# Mutations at the interface of a nanobody and a DUF2218 protein

The starting design is a nanobody (VHH) that sits across the β-strands of its target, a DUF2218 domain-containing protein from Pseudomonadaceae. All structures and outcomes described here come from computation, not experiment.

Target sequence: MLTTYATLDTSEAHRLIKRLCAHWSHKLTVEAEDGLGRIDFGESRCLLTADTERLHIKLDCPDEAASGRMQQVVFDHLKRMAKAELAEPLWSSSNVE

Starting design: QVQLVETGGGLVQPGGSLKLSCAASGSTSRIVLVGWYRQAPGKQRELVATMFLSGRAVSEDSVKGRFTISRDNAKNTVYLQMNSLKPEDTAVYYCNAITRSNLRFDYWGQGTQVTVSS

Predicted complex (target, then binder):
Amino acid sequence: MLTTYATLDTSEAHRLIKRLCAHWSHKLTVEAEDGLGRIDFGESRCLLTADTERLHIKLDCPDEAASGRMQQVVFDHLKRMAKAELAEPLWSSSNVE
Amino acid sequence: QVQLVETGGGLVQPGGSLKLSCAASGSTSRIVLVGWYRQAPGKQRELVATMFLSGRAVSEDSVKGRFTISRDNAKNTVYLQMNSLKPEDTAVYYCNAITRSNLRFDYWGQGTQVTVSS
């Protein structure tokens, strides 16, 4: 399983987590709390956390091809849901403070 | 800086039980999210179980019904109870946690070895 991380600069992080989790809640196992979201895509999993100015994304995927697909799926949905434009994320295999 | 330390690994016979502990040091901040992962020889690391702040716990299909994640907030410690162990559970087990004070950074422990063998 490959773990990848991205951080998006946004003031909408809490709203985006709620919207993204609600989007899949009728099809998938989704757990959401204020500022935290987890979406189970089956073989892949997405963790979302929020602070005031950032949205943090952690993806666990079975292989590199699945990672690429899920990175694009998650960002495309967030981009459509955001009121302000989101910059393209830099995906990394390690978390950075 | 937060450091996670896993303990409780060891050698156990098939059908046996172990309880792993993950303790945070260097932080007064509460653990918000915890995951247990494992990596068997020659395989990629896989998620085993997750617990949210609410106490909601999710175990993956490969260990469902056998492994239980729990926490003791007073000790800032998370546990993985492993029952009905099988040789295929042999792996290094890692805990992974996010704290309330630093939601953008997850911490990894060094791992503890679990070996299930006759």

Numbering is sequential along each chain and follows no antibody scheme. In the binder's CDR2, F52 rests on target E31 and R38, S54 hydrogen-bonds to target E33, and R56 forms a salt bridge with target E31. In CDR3, F105 lies on the target's C-terminal tail, while D106 hydrogen-bonds to target Y5 and N95 and pairs with target K58. The framework also takes part, with Q44 against target M1 and E60 paired with target R38 and R45.

Each mutant is made from, and compared with, the template: the best design up to that point, initially the starting design.

## R104→W

Binder R104, in CDR3, lies against target H56 and E97, near the like charge of target R54. The R104→W mutant is predicted to be less able to bind the target. It cannot be placed reliably, so no contacts explain the loss, and the template keeps its arginine.

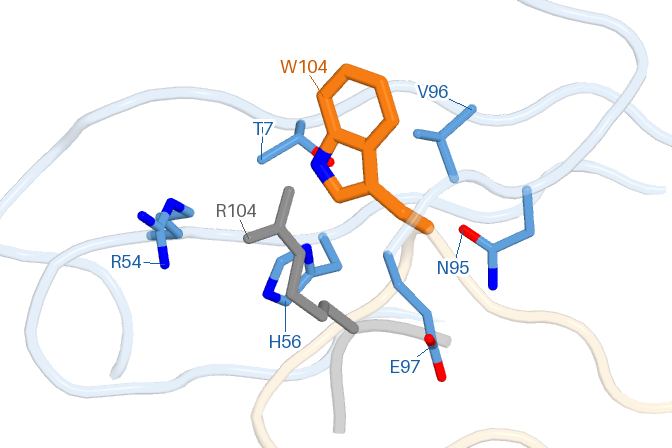
R104→W laid onto the template's pose, with the old side chain gray, the new one orange and target residues, including R54, H56 and E97, blue. These views use one predicted model apiece and draw its polar contacts as dashes; some don't hold up in repeat predictions, and the text doesn't count them.

## L103→W

Binder L103 hydrogen-bonds through its backbone to target T49. When it becomes tryptophan, modelled binding holds roughly steady. The pose shifts, and the new ring meets target Y5 and H56, hydrogen-bonding to the latter, while binder Y37 and N96 lose hydrogen bonds to target D60 and K58, respectively. Gains and losses may cancel, and the template is unchanged.

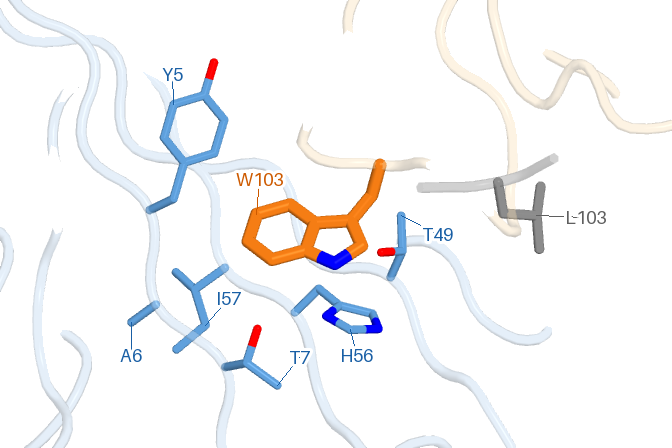
L103→W near target Y5, T49 and H56, with the old binder laid onto the new pose.

## R56→W

Binder R56 rests on target E31 and forms a salt bridge with it. With R56→W, the binder is expected to bind less tightly. No dependable pose emerges, but a neutral indole cannot replace the charge pair, which may account for the loss. Arginine is retained.

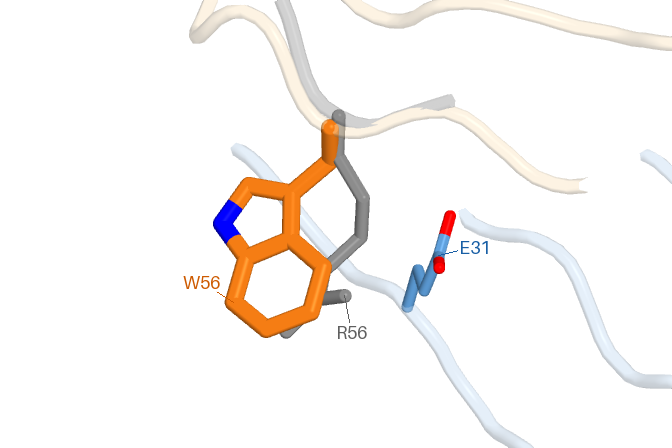
R56→W beside target E31.

## F105→W

Binder F105 lies along target N95, V96 and E97. Under F105→W, predicted binding is better, and the mutant becomes the template. In a shifted pose, the tryptophan covers target Y5, L47, H56, I57 and K58, and its backbone hydrogen-bonds to target N95. Seating a larger ring on the strands probably outweighs losses elsewhere, such as the contact of binder L33 with target L47.

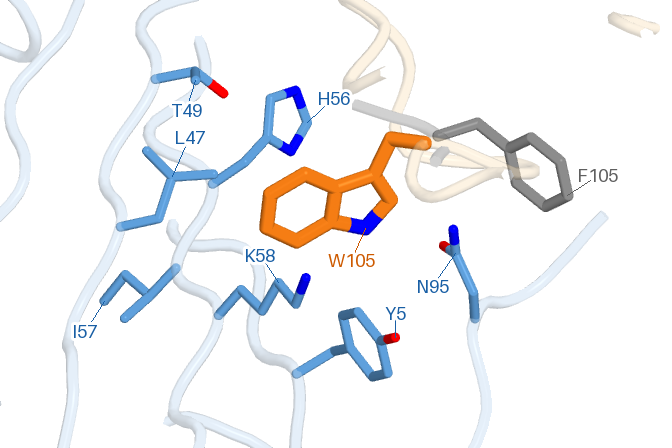
F105→W among target Y5, L47, H56, I57, K58 and N95.

## V58→T and N96→E

Binder V58, in CDR2, only grazes target E31, and binder N96, in CDR3, has no persistent contact in this template. The double mutant is predicted to be far better able to bind, and both mutations are carried forward. Binder E96 forms a salt bridge with target K58, T58 merely brushes target E31 and R38, and binder E60 regains its pairing with target R45. The new charge pair at the lysine is a plausible cause, although neither mutation is tested alone.

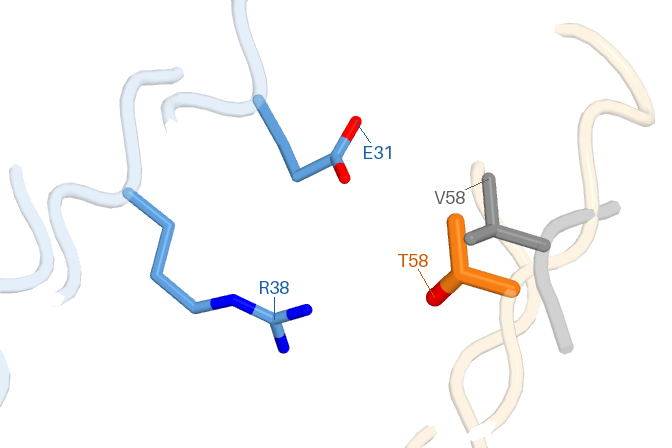
V58→T near target E31 and R38.

## R100→F and L103→T

Binder R100 hydrogen-bonds to the backbone of target D34, while L103 just reaches target N95. When they become phenylalanine and threonine, modelled binding drops sharply. F100 settles on target G35 and A50, and T103 on target E97, but binder W105 loses touch with target T49. The new packing may not repay the lost interactions, and neither mutation is kept.

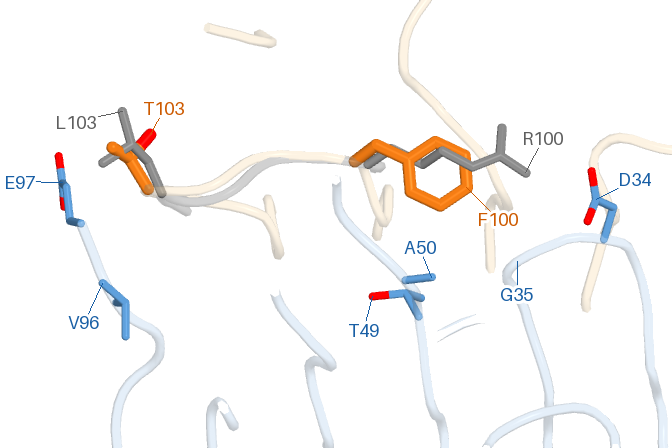
R100→F and L103→T with target D34, G35, A50 and E97.

## S54→G

Binder S54 hydrogen-bonds to target E33 through both side chain and backbone. With S54→G, the binder is expected to bind much less tightly, so serine stays. The mutant's placement is uncertain, but glycine lacks the hydroxyl that suits a carboxylate and may also loosen CDR2.

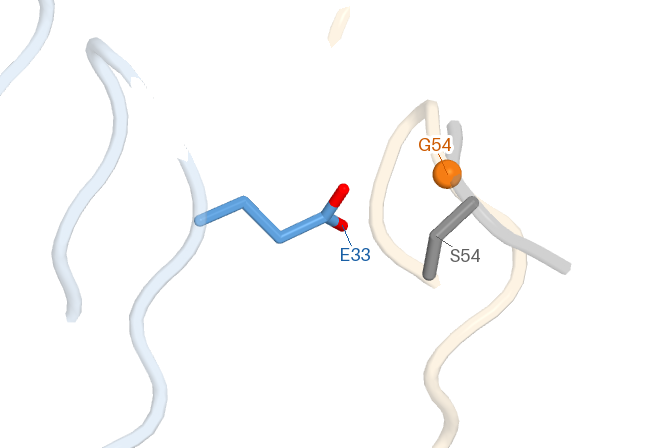
S54→G beside target E33.

## T58→S and L103→D

Binder T58 brushes target E31 and R38, and L103 brushes target N95. Under T58→S and L103→D, predicted binding is essentially unaffected, and the template stands. S58 keeps the same faint contacts, and D103 skims target N95 and V96. Both positions seem peripheral enough to accept these side chains.

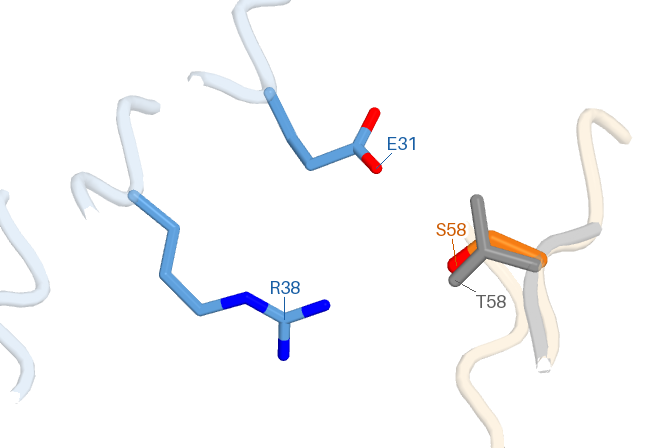
T58→S near target E31 and R38.

## T50→I

Binder T50, in CDR2, lies against target R38 and hydrogen-bonds to it. The T50→I mutant is predicted to be far less able to bind and is set aside. It has no reliable pose; presumably a bulkier side chain without a hydroxyl is a poor neighbour for the charged arginine.

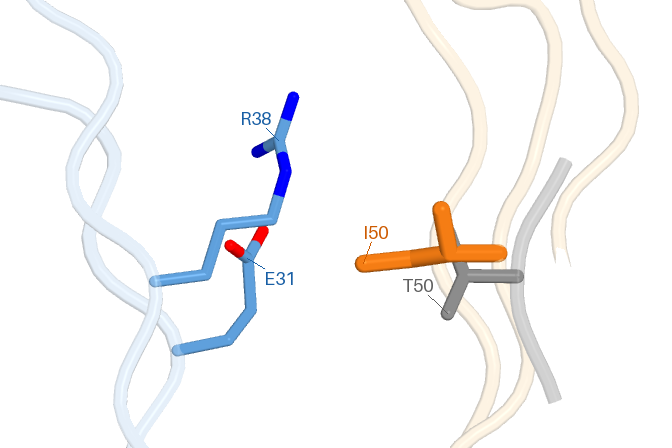
T50→I with target E31 and R38.

## S101→G and N102→R

The backbones of binder S101 and N102 hydrogen-bond to target H56 and D51, respectively. When they become glycine and arginine, modelled binding rises, and both mutations enter the template. The G101 backbone now bonds to both target residues, and binder V32 gains contact with target L36. R102 lies near the like charge of target R54, which offers no obvious benefit. Glycine may let the loop settle more closely, but the effects of the mutations are not separated.

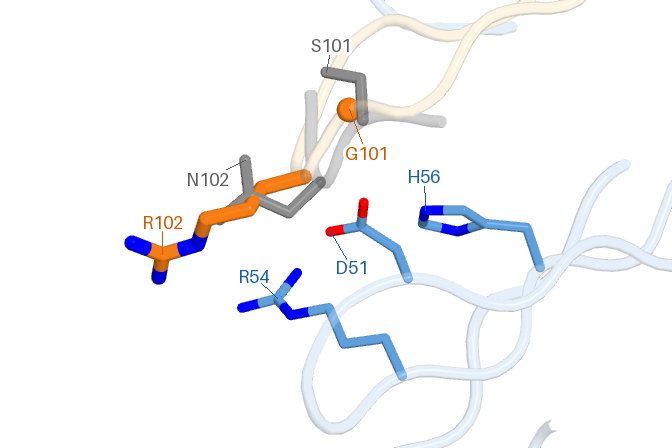
S101→G and N102→R near target D51, R54 and H56.

## I98→T and D106→S

Binder I98 rests on target L47, while D106 lies against target Y5, K58 and N95, held by hydrogen bonds and a salt bridge to the lysine. With I98→T and D106→S, the binder is expected to bind much less tightly. T98 still meets target L47, but S106 keeps only a hydrogen bond to target Y5. Both the missing charge and the smaller nonpolar surface could contribute, and the pair is discarded.

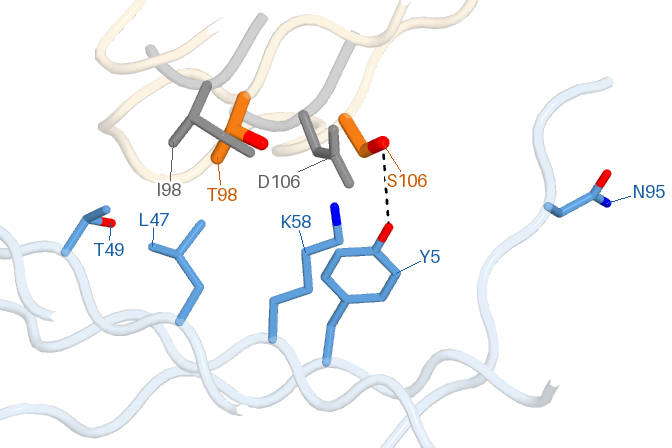
I98→T and D106→S with target Y5, L47, K58 and N95.

## W105→S

Binder W105 spans target Y5, H56, I57, K58 and N95. Under W105→S, predicted binding is far worse, and tryptophan is retained. Serine offers only a hydrogen bond to target N95, and the backbones of binder G101 and D106 lose their bonds to target D51 and N95, respectively. The ring seems both to cover the strands and to brace its own loop.

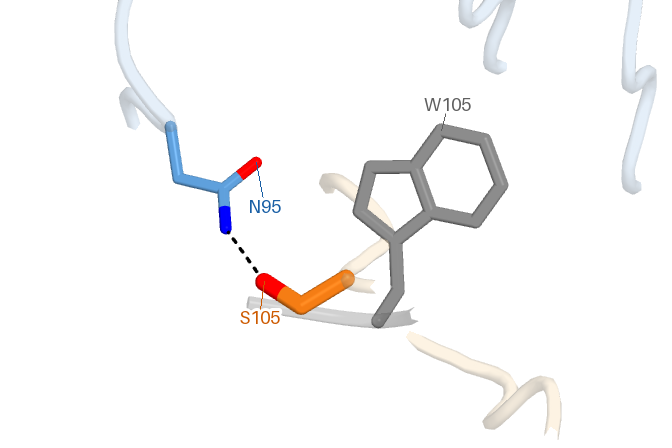
W105→S near target N95, with the old binder laid onto the new pose.

## G101→S and R104→H

Binder G101 makes backbone hydrogen bonds to target D51 and H56, and R104 rests on target V96. The double mutant is predicted to be less able to bind and is not kept. S101 bonds only to target H56, H104 scarcely reaches target V96 and E97, and binder V32 parts from target L36. This fits a preference for glycine at binder position 101, though the histidine may share responsibility.

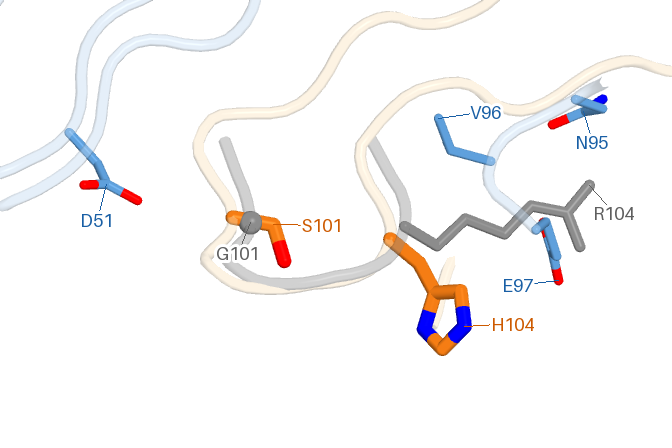
G101→S and R104→H with target D51, V96 and E97.

## V32→L

Binder V32, in CDR1, touches target L36. When it becomes leucine, modelled binding rises, and this mutant becomes the template. L32 keeps that contact and also reaches target T49, suggesting that the longer nonpolar side chain fills space that valine leaves open.

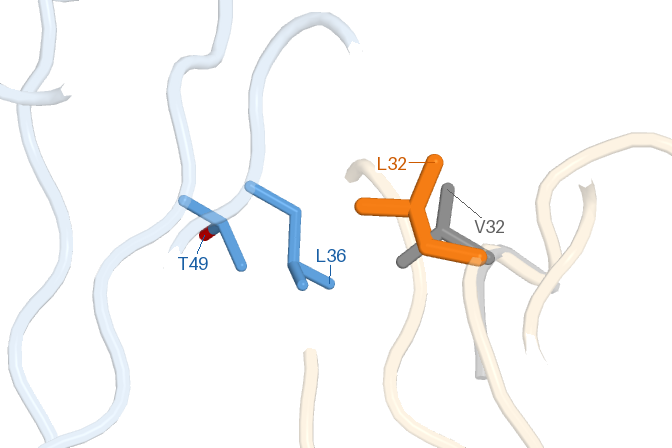
V32→L against target L36 and T49.

## F52→V

Binder F52 lies across target E31, E33 and L36. With F52→V, the binder is expected to bind much less tightly. Valine touches only target E33 and is probably too small to cover the surface that the flat ring spans. Phenylalanine stays.

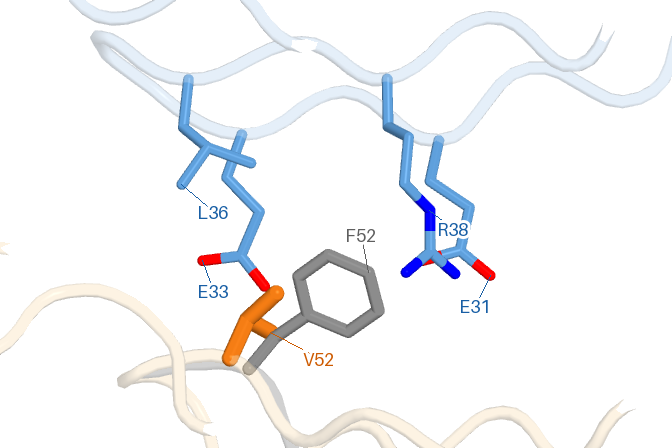
F52→V among target E31, E33, L36 and R38.

## L32→I and I98→L

Binder L32 contacts target L36 and T49, and I98 contacts target L47. Under L32→I and I98→L, predicted binding is far worse, and the template is unchanged. The mutant yields no trustworthy pose. Since both mutations preserve size and hydrophobicity, side-chain branching may matter at one or both positions.

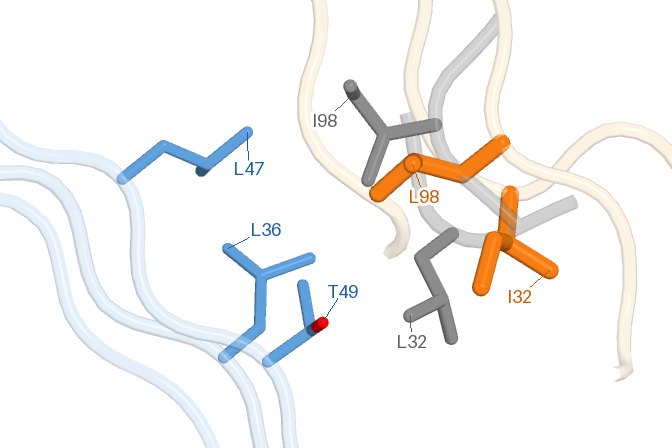
L32→I and I98→L with target L36, L47 and T49.

## R56→E and D106→G

Binder R56 forms salt bridges with target E31 and E33, while D106 pairs with target K58 and hydrogen-bonds to target Y5 and N95. The double mutant is predicted to be far less able to bind and is set aside. The pose shifts, and neither new residue holds a lasting contact. Placing an acid near the target's glutamates and removing a partner of its lysine could each be costly.

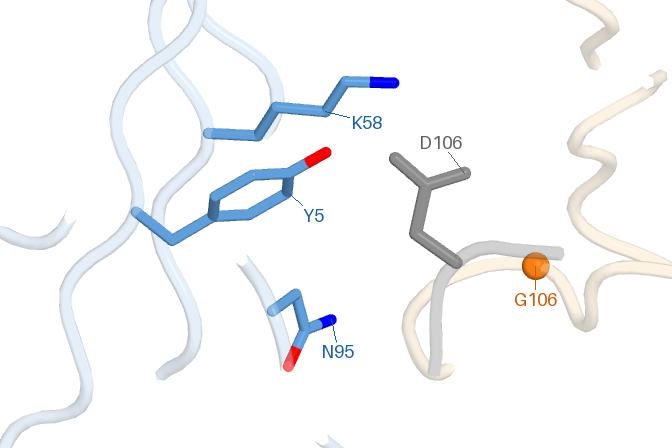
D106→G near target Y5, K58 and N95.

## F52→D and W105→Q

Binder F52 covers target E31, E33 and L36, and W105 covers the patch around target Y5 and H56. When they become aspartate and glutamine, modelled binding drops steeply, so both rings stay. The complex cannot be modelled with confidence. The loss of broad aromatic packing is a likely cause, and the target's glutamates may also repel the aspartate.

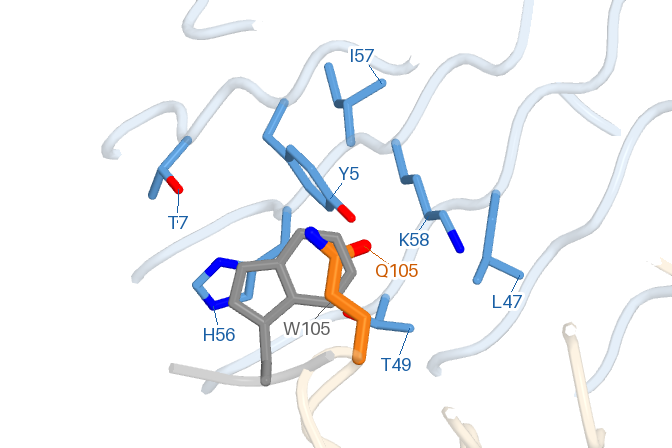
W105→Q among target Y5, L47, H56, I57 and K58.

## I98→Q

Binder I98 makes a nonpolar contact with target L47. With I98→Q, the binder is expected to bind much less tightly, and isoleucine is retained. Glutamine still reaches that leucine, but the pose shifts: binder L33 and R56 lose their packing against target L36 and E31, respectively, and binder G101 loses its bond to target D51. Isoleucine's shape and nonpolar surface may help align the wider interface.

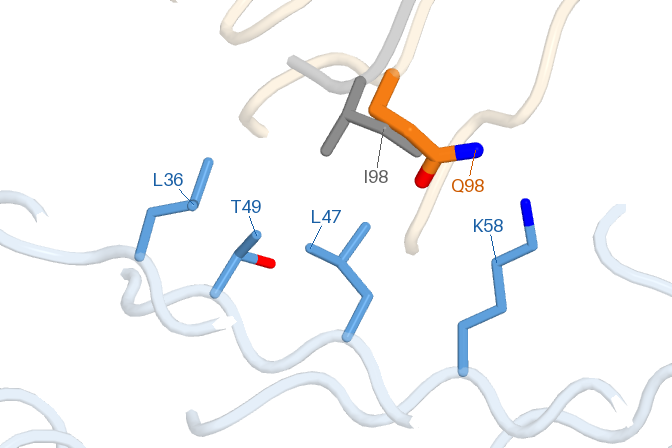
I98→Q with target L36, L47, T49 and K58.

## The design carrying V32→L, V58→T, N96→E, S101→G, N102→R and F105→W

The best design overall is the template established by V32→L. Its interface is modelled with confidence, and it is predicted to bind far better than the starting design.

Final design: QVQLVETGGGLVQPGGSLKLSCAASGSTSRILLVGWYRQAPGKQRELVATMFLSGRATSEDSVKGRFTISRDNAKNTVYLQMNSLKPEDTAVYYCEAITRGRLRWDYWGQGTQVTVSS

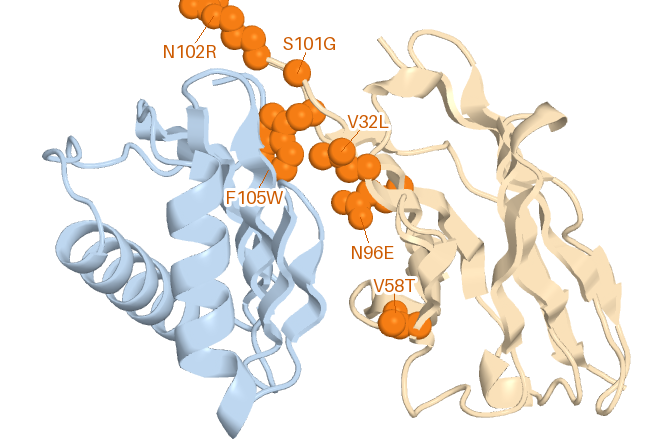
The whole final complex, with the target pale blue, the binder pale orange and the side chains that differ from the start as orange spheres.

The predictions favor a binder that lays aromatic rings on this target's strands: tryptophan at binder position 105, over target Y5, H56, I57 and K58, and phenylalanine at 52, over target E31, E33 and L36. They also favor aliphatic side chains of particular shape, with leucine at binder 32 against target L36 and T49, and isoleucine at binder 98 against target L47.

Around this packing, the favored polar residues complement the target's charges. Binder R56 and S54 meet the acidic patch of target E31 and E33, and the hydroxyl of binder T50 suits target R38. Acids at binder 96 and 106, facing target K58, and glycine at binder 101 also appear favorable, although that evidence comes only from paired mutations. Binder positions 58 and 103 accept some variation.

The predictions argue against shrinking the aromatic anchors, removing the hydroxyls or charges that have partners on the target, putting tryptophan at binder 104, or making binder 98 polar. Even exchanging leucine and isoleucine within the nonpolar contacts cannot be assumed to be harmless.